Interviewer: The target is the Obg domain of the GTPase Obg from Baumannia cicadellinicola subsp. Homalodisca coagulata.

Target sequence: MKFIDEATIIVAAGDGGNGCISFRREKYIPFGPAEGGDGGNGGNVWLQADENLNTLIDYHFQHNFHAENGKHGQGKNFTGKCGKDLTIKVPIGTRVVDQNTNEILGDLIVHQQYLLVAKGGLRGLGNNHFKSSANCTPRKKTNGTKGEIRRLQLELILL

Starting minibinder: DRELRRLRIQIQKQRILEHLQERLRQYDRQQRARERGDYGDYGYYEYGGQPYILTEDDVRLMPRLMRKVRAVD

Backbone model:
């Protein structure tokens, strides 16, 4: 065994929220102008070095982590709330490797140093976004995109 | 250099074993409290900034982890 203190975790960033299709209701007009709001972005997943931690061993017990999804857009051009980011603390000296690509994502060597490990999905756009002078009642929206999901190898590098 | 590396490995092994032993004592305290009908603090811990409650399956894993740690030279 090359390393004594290592763990594998699965991290999932939040999905983006969908855009909304909505129309303003006005007297004598069956479909008023588009006013569907955008969704919110999904939350990111970060790792953070913390000097108060000295082992990765507890990640053998809890190894699945998910950041919050963004909320969907609503009518009246109401934008959905972005999902909260998730921060996972690791000991100083932790190397982070994407197990699927074998790419070293980074080394966390300074207290409170952050490393982005999964990017949240992008928001969807509501029909208000697609209004034009030629068409003020579009029936188009986009969905939010999926957040990244990664399998990470965490390794405590002993110097 | 080689002897310093071996020392660091032994120190880390001891840290891990002490950590796992503390988790077992924490679980035992939870079980004794439940047997007395004390449903207060179940003794979950924060791990990497996240609250976590040890399960029976986690506790069953610990002796295997301890054996793996002891086997590293």
């Amino acid at each position: 065994m090359k390393f004594i203190d290592e763990a594998t975790i699965i991290v999932a960033a939040g999905d983006g929220g969908n855009g909304c299709i909505s129309f303003r209701r006005e007297k004598y007009i069956p479909f008023g102008p588009a006013e569907g709001g955008d969704g919110g972005n999904g939350g990111n997943v970060w790792l953070q070095a913390d000097e108060n931690l000295n082992t990765l061993i507890d990640y053998h017990f809890q190894h699945n982590f998910h950041a919050e999804n963004g909320k969907h857009g609503q009518g009246k051009n109401f934008t959905g709330k972005c999902g909260k980011d998730l921060t996972i603390k690791v000991p100083i000296g932790t190397r982070v490797v994407d197990q699927n690509t074998n790419e070293i994502l980074g080394d966390l060597i300074v207290h409170q140093q952050y490393l982005l490990v999964a990017k949240g999905g992008l928001r969807g756009l509501g029909n208000n976004h697609f209004k034009s002078s030629a068409n003020c009642t579009p029936r188009k929206k986009t969905n939010g995109t999926k957040g990244e999901i990664r399998r990470l190898q965490l390794e405590l590098i002993l110097l | 250099d080689r002897e310093l590396r071996r020392l660091r490995i032994q120190i880390q092994k001891q840290r891990i074993l002490e950590h796992l032993q503390e988790r077992l004592r924490q679980y035992d305290r939870q079980q004794r409290a439940r047997e007395r009908g004390d449903y207060g603090d179940y003794g979950y811990y924060e791990y990497g900034g996240q609250p976590y409650i040890l399960t029976e399956d986690d506790v069953r894993l610990m002796p295997r982890l301890m054996r793996k740690v002891r086997a590293v030279d």

Designer: All structures and binding changes here are computed predictions, not experimental observations.

Interviewer: The first step combines R23Y, Y47F and L65Q. What do the original residues touch?

Designer: Arg23, in the binder's first helix, forms a salt bridge with target Asp58. Loop residue Tyr47 rests against target Asp58 and Tyr59, and Leu65, in the second helix, against target Ile57, His60 and Phe61. The variant ranks far lower, with no reliable placement on the target. Losing a charge pair while making a greasy contact polar may explain it.

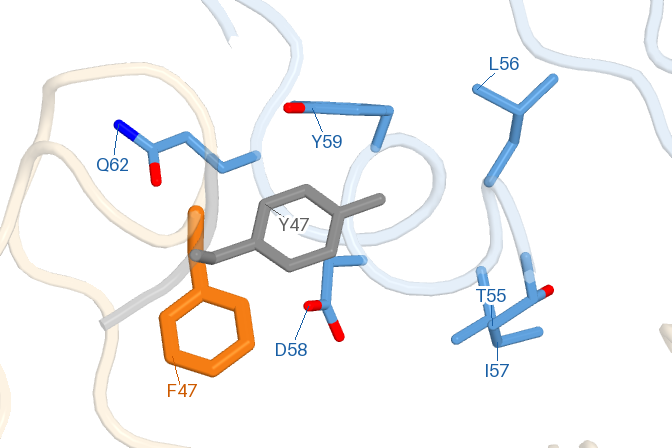
Y47F near target Asp58, Tyr59 and Gln62, with the old side chain gray, the new one orange and target residues blue. Throughout, dashed lines are the polar contacts of just the one model drawn; the text goes by what most predictions agree on, which may be fewer bonds.

Interviewer: What about Q12N, R23L and G49A?

Designer: The binder's Gln12, in the first helix, hydrogen-bonds to target Asp5 and the Asn54 backbone, and touches target Ile4, Leu156 and Leu158. Arg23 supplies the salt bridge, while loop residue Gly49 has no lasting contact. These edits are expected to hurt badly, leaving the binding mode uncertain. Asparagine may fall short of glutamine's partners, and leucine cannot pair with a charge.

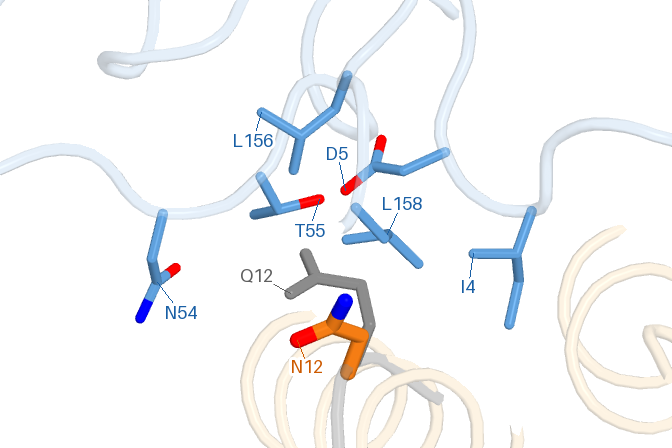
Q12N near target Asp5, Asn54 and Leu156.

Interviewer: And R8S, L20F and Y45F?

Designer: In the binder's first helix, Arg8 touches target Leu159 and hydrogen-bonds to its backbone, and Leu20 lies against target Ile57 and Phe61. Tyr45, in the loop, has no regular partner. Predicted binding is far worse, and no dependable complex emerges. Serine may be too short or phenylalanine too bulky.

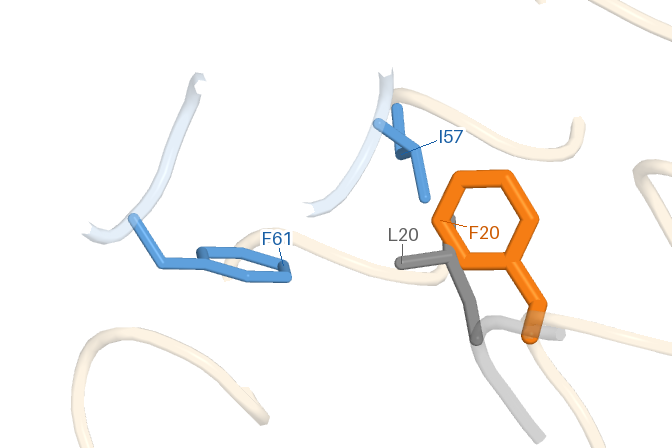
L20F beside target Ile57 and Phe61.

Interviewer: What does Q50T do?

Designer: The binder's loop residue Gln50 leans on target Phe65. The variant ranks about level, so the starting design remains the current lead. Threonine keeps that contact and adds target Gln62, suggesting that a smaller polar residue fits too.

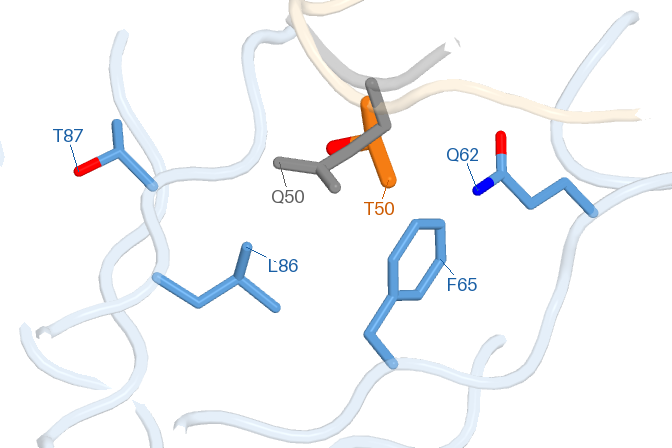
Q50T near target Gln62 and Phe65.

Interviewer: How do K13E, R15E and L20N fare?

Designer: Along the binder's first helix, Lys13 touches target Ile4, Arg15 touches target Asn54, and Leu20 covers target Ile57 and Phe61. The combination ranks far lower and has no convincing docked position. Two charge reversals near target aspartates could be responsible, as could a polar amide on a hydrophobic patch.

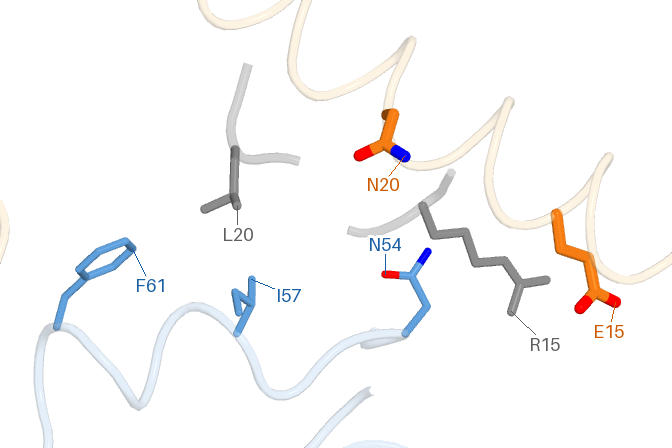
L20N and R15E near target Asn54, Ile57 and Phe61.

Interviewer: And R23F alone?

Designer: It replaces the binder arginine that pairs with target Asp58. This is expected to hurt greatly, and the binder has no trustworthy placement. Phenylalanine offers a carboxylate neither charge nor a hydrogen bond, so the salt bridge appears important. Its loss could also account for the first two steps.

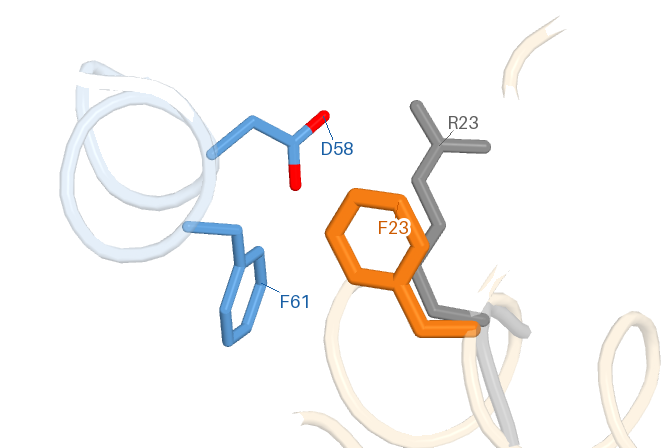
R23F near target Asp58 and Phe61.

Interviewer: What happens with I16F, Y47N and Y52K?

Designer: The binder's Ile16, in the first helix, sits against target Asp5 and Ile57. In the loop, Tyr47 meets target Asp58 and Tyr59, and Tyr52 meets target Gln62. This design is predicted to bind far worse, with its position unresolved. Crowding in the helix or losing two loop rings might be the cause.

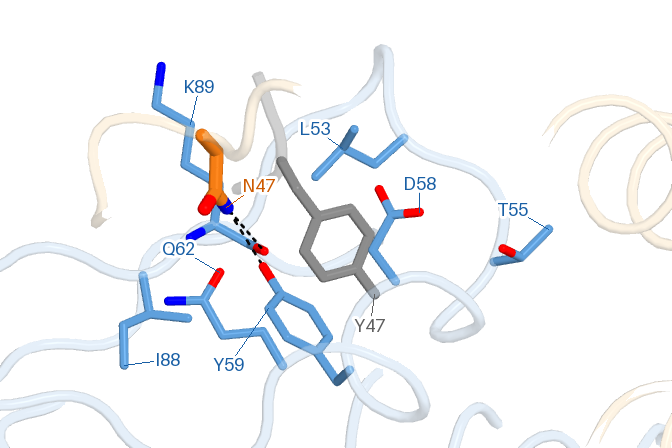
Y47N near target Asp58, Tyr59 and Gln62.

Interviewer: What about Y47I?

Designer: Again, the binder's Tyr47 lies on target Asp58 and Tyr59. This edit is expected to help, and it carries forward into the current lead. Isoleucine retains both contacts and adds target Gln62. A compact, branched hydrophobic group perhaps fits this stretch of target helix more snugly.

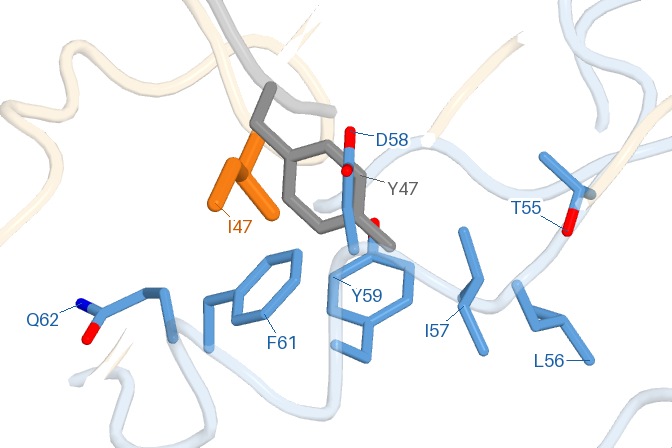
Y47I beside target Asp58, Tyr59 and Gln62.

Interviewer: Next come Q12N, R23M and I47Y.

Designer: They alter the binder's hydrogen-bonding Gln12, its salt-bridging Arg23, and Ile47, which touches target Asp58, Tyr59 and Gln62. The result ranks far below the current lead, without a credible complex. Methionine is long but uncharged, and the edits also shorten the amide and undo the previous gain.

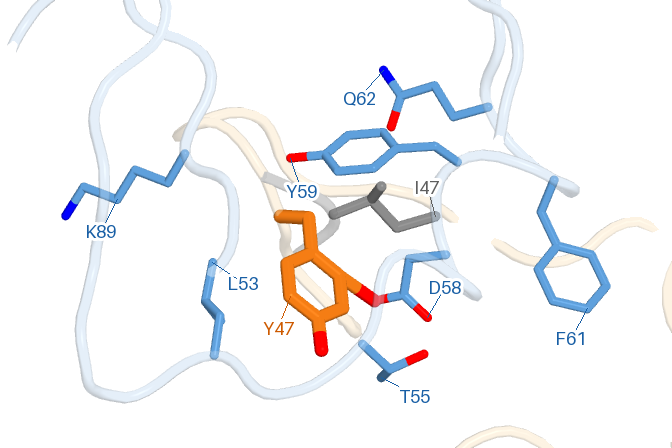
I47Y near target Asp58, Tyr59 and Gln62.

Interviewer: And Q12R?

Designer: The binder's Gln12 hydrogen-bonds to target Asp5 and Asn54 and touches target Ile4 and Leu158. The variant is predicted to bind worse. Arginine contacts target Ile4, Leu156 and Leu158 but makes neither hydrogen bond, and binder Arg8 stops packing against target Leu159. Precise geometry seems to matter more here than a positive charge near an aspartate.

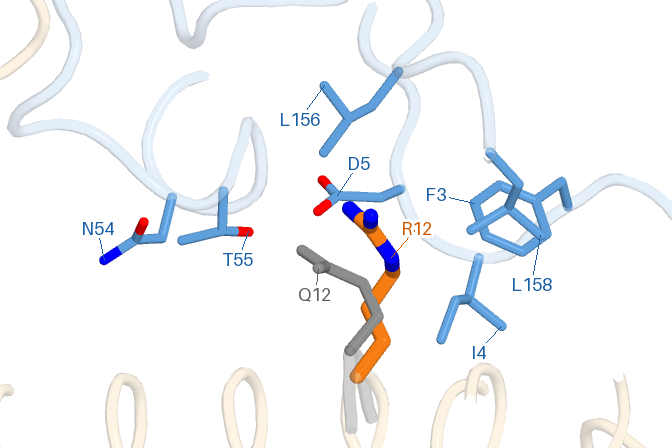
Q12R near target Asp5, Asn54 and Leu158.

Interviewer: How about I16Q, L54F and V69A?

Designer: The binder's Ile16 nestles against target Ile4, Asp5 and Ile57. Loop residue Leu54 has no consistent contact, and Val69, in the second helix, grazes target Ile4. Together they rank far lower, with no clear binding mode. Putting a polar group between two target isoleucines is a plausible cause, though it is not isolated.

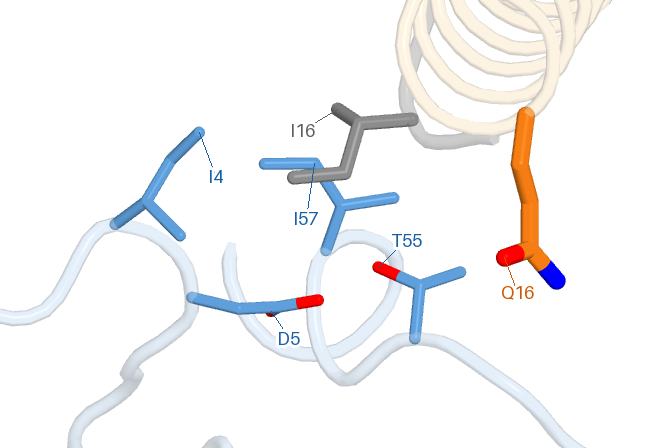
I16Q near target Ile4, Asp5 and Ile57.

Interviewer: What does Y42E do?

Designer: The binder's loop residue Tyr42 makes no persistent target contact. Predicted binding is essentially unchanged, and the edit is not kept. Glutamate finds no partner either, which probably explains the tolerance.

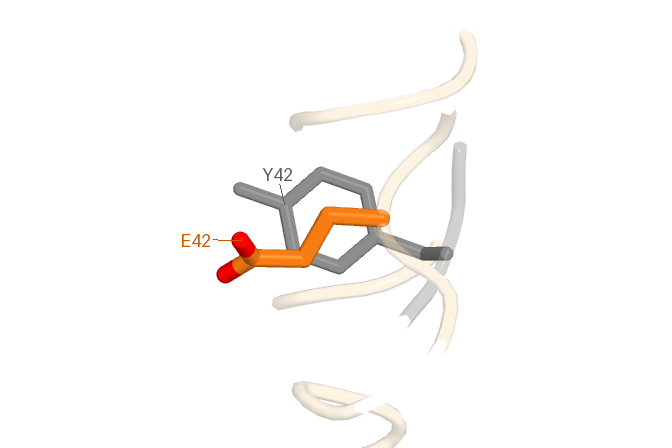
Y42E, with no target residue close enough to draw.

Interviewer: And H19Q?

Designer: His19, in the binder's first helix, touches target Thr55, Ile57 and Asp58 and hydrogen-bonds to that aspartate. The variant ranks about the same, so histidine stays. Glutamine loses the packing against Asp58 but preserves the hydrogen bond and the other contacts, apparently enough to substitute.

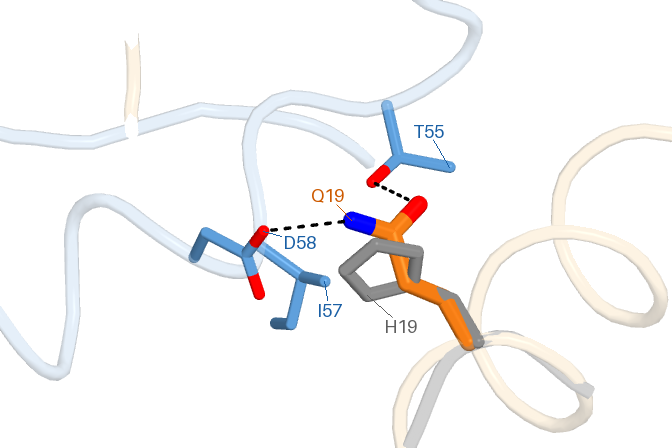
H19Q beside target Thr55, Ile57 and Asp58.

Interviewer: What about I16Y, R23Y and L61V?

Designer: The binder's Ile16 contacts target Ile4, Asp5 and Ile57, Arg23 pairs with target Asp58, and Leu61, in the second helix, rests on target Phe61. The set is expected to hurt severely. Binder Tyr16 trades target Ile4 for Phe3, Tyr23 hydrogen-bonds to target Asp58 and touches Phe61, and Val61 only brushes that ring. The binder's loop also loses hydrogen bonds to the backbone of target Thr87 and Lys89. The new contacts seemingly cannot replace these and the salt bridge.

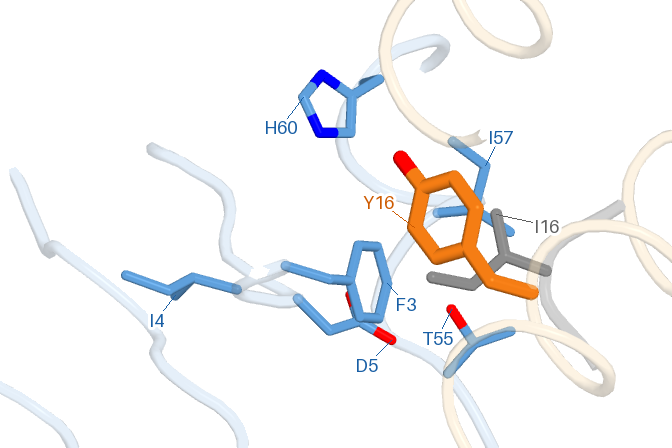
I16Y near target Phe3, Ile4, Asp5 and Ile57.

Interviewer: And R15I, Q21D and L54F?

Designer: The binder's Arg15 touches target Asn54, while Gln21, in the same helix, and Leu54 have no stable partners. This variant ranks higher and becomes the current lead, with all three edits. Binder Ile15 still touches target Asn54, Asp21 makes no lasting contact, and Phe54 reaches target Phe61. That aromatic packing may contribute, but no edit can be credited alone.

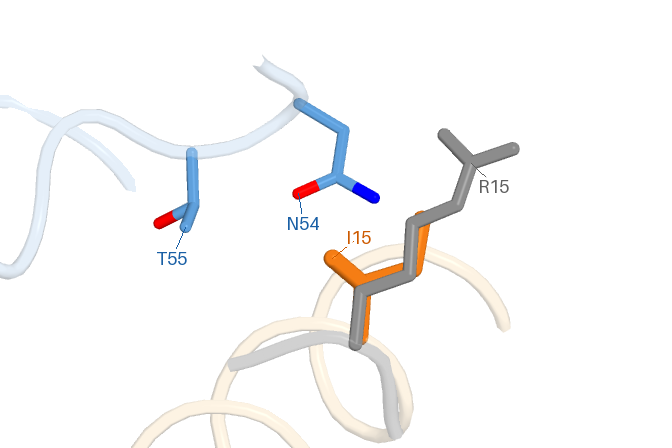
R15I beside target Asn54 and Thr55.

Interviewer: How do Q12N, I16F and F54D compare?

Designer: The binder's Gln12 bonds to target Asp5 and Asn54, Ile16 sits by target Ile4, Asp5 and Ile57, and Phe54 meets target Phe61. Binding is predicted to be far worse, and the placement is unreliable. A shorter amide, a bulkier helix residue and a charge beside a hydrophobic ring could each interfere.

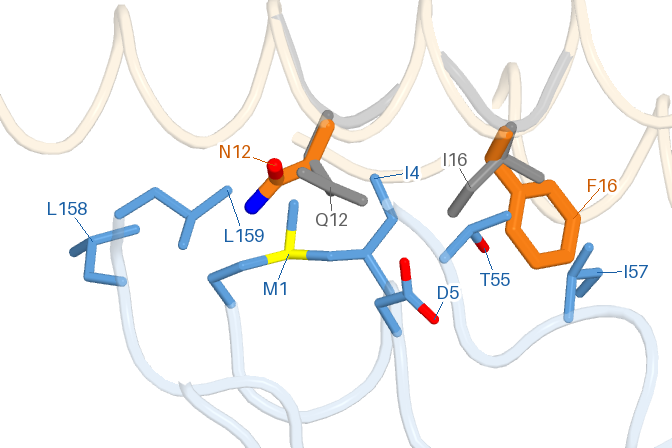
Q12N and I16F near target Ile4, Asp5 and Ile57.

Interviewer: What about Q12M, I47K and L61M?

Designer: The binder's Gln12 holds its two hydrogen bonds, Ile47 lies against target Asp58, Tyr59 and Gln62, and Leu61 against target Phe61. This combination ranks far lower. Binder Met12 merely skims the target, and Met61 loses its contact. Lys47 keeps its neighbors and adds hydrogen bonds to the backbone of target Asp58 and Gln62, but binder Gly48 loses its bond to target Lys89. The losses presumably outweigh the additions.

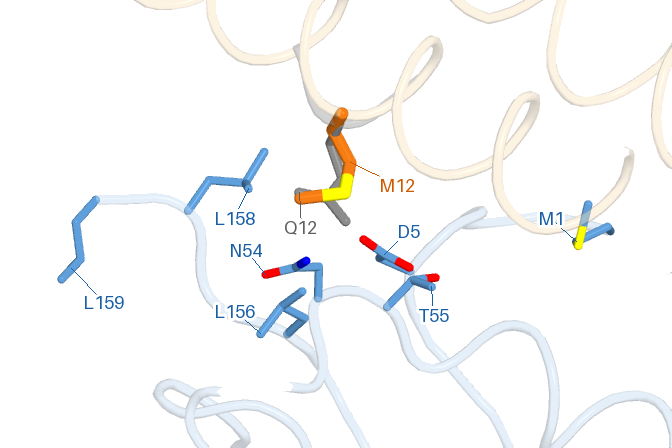
Q12M near target Asp5, Asn54 and Leu156.

Interviewer: And F54W, L61F and L65Q?

Designer: All three original binder residues touch target Phe61, and Leu65 also meets target Ile57 and His60. The edits are expected to hurt heavily, with no well-defined complex. Two enlarged side chains may crowd the patch while glutamine makes it more polar.

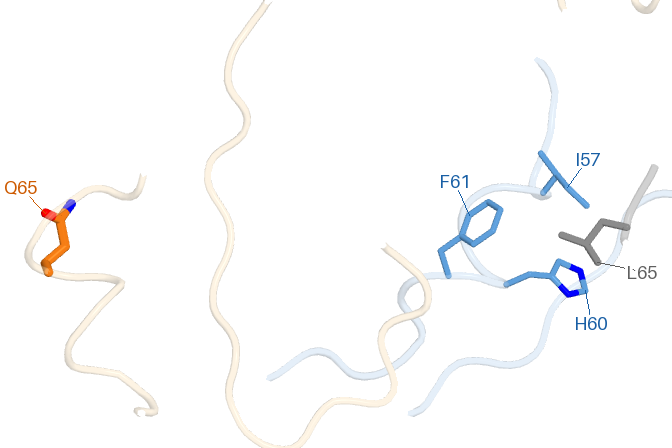
L65Q near target Ile57, His60 and Phe61.

Interviewer: What happens with R5W, K13I and Q50Y?

Designer: In the binder's first helix, Arg5 grazes target Leu158 and Lys13 touches target Ile4. Gln50 now contacts target Phe65 and Leu86 and hydrogen-bonds to the Thr87 backbone. The variant ranks far lower. The binder shifts, and none of the new residues keeps a steady contact. Tyrosine may be too large where glutamine and threonine fit, though the cause is unresolved.

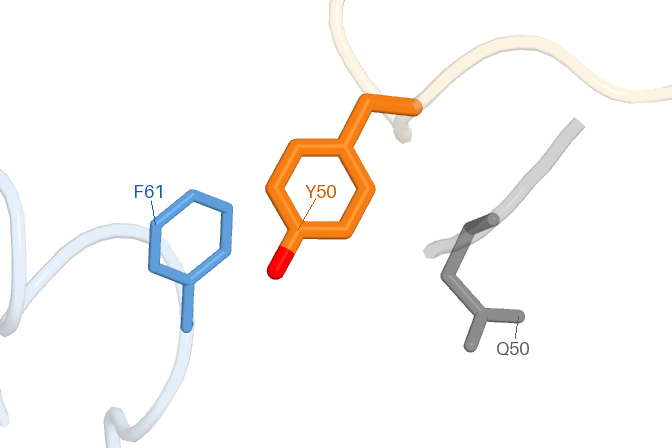
Q50Y with target Phe61.

Interviewer: Which design is best overall?

Designer: The one carrying R15I, Q21D, Y47I and L54F. It is predicted to bind far better than the start, with a confidently modelled interface.

Final sequence: DRELRRLRIQIQKQIILEHLDERLRQYDRQQRARERGDYGDYGYYEIGGQPYIFTEDDVRLMPRLMRKVRAVD

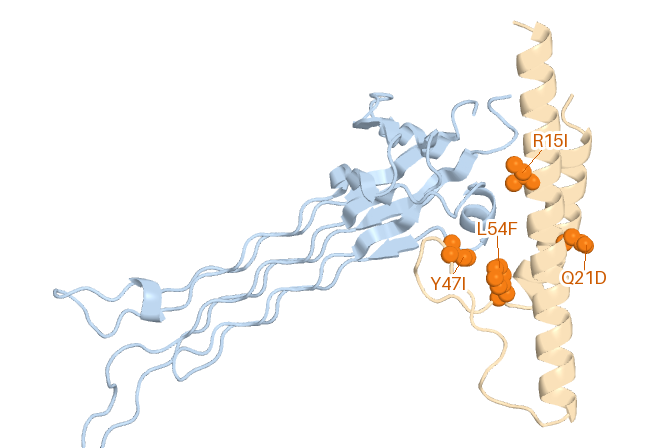
The final complex, with the target pale blue, the binder pale orange and the changed side chains as orange spheres.

Interviewer: What does this target want from a binder?

Designer: The predictions favor polar anchors around a hydrophobic center. Binder Arg23 pairs with target Asp58, supported by histidine or glutamine at 19. Binder Gln12 bridges target Asp5 and the Asn54 backbone, and Arg8 holds target Leu159.

Target Ile4, Ile57 and Phe61 appear to suit the binder's Ile16, Leu20, Phe54, Leu61 and Leu65, although that evidence comes from combined edits. In the binder's loop, the predictions favor isoleucine over tyrosine at 47, accept glutamine or threonine at 50, and retain Gly48's backbone bond to target Lys89.

They argue against removing the charge at binder position 23 or replacing Gln12 and, more tentatively, against bulkier or polar substitutes in the hydrophobic center.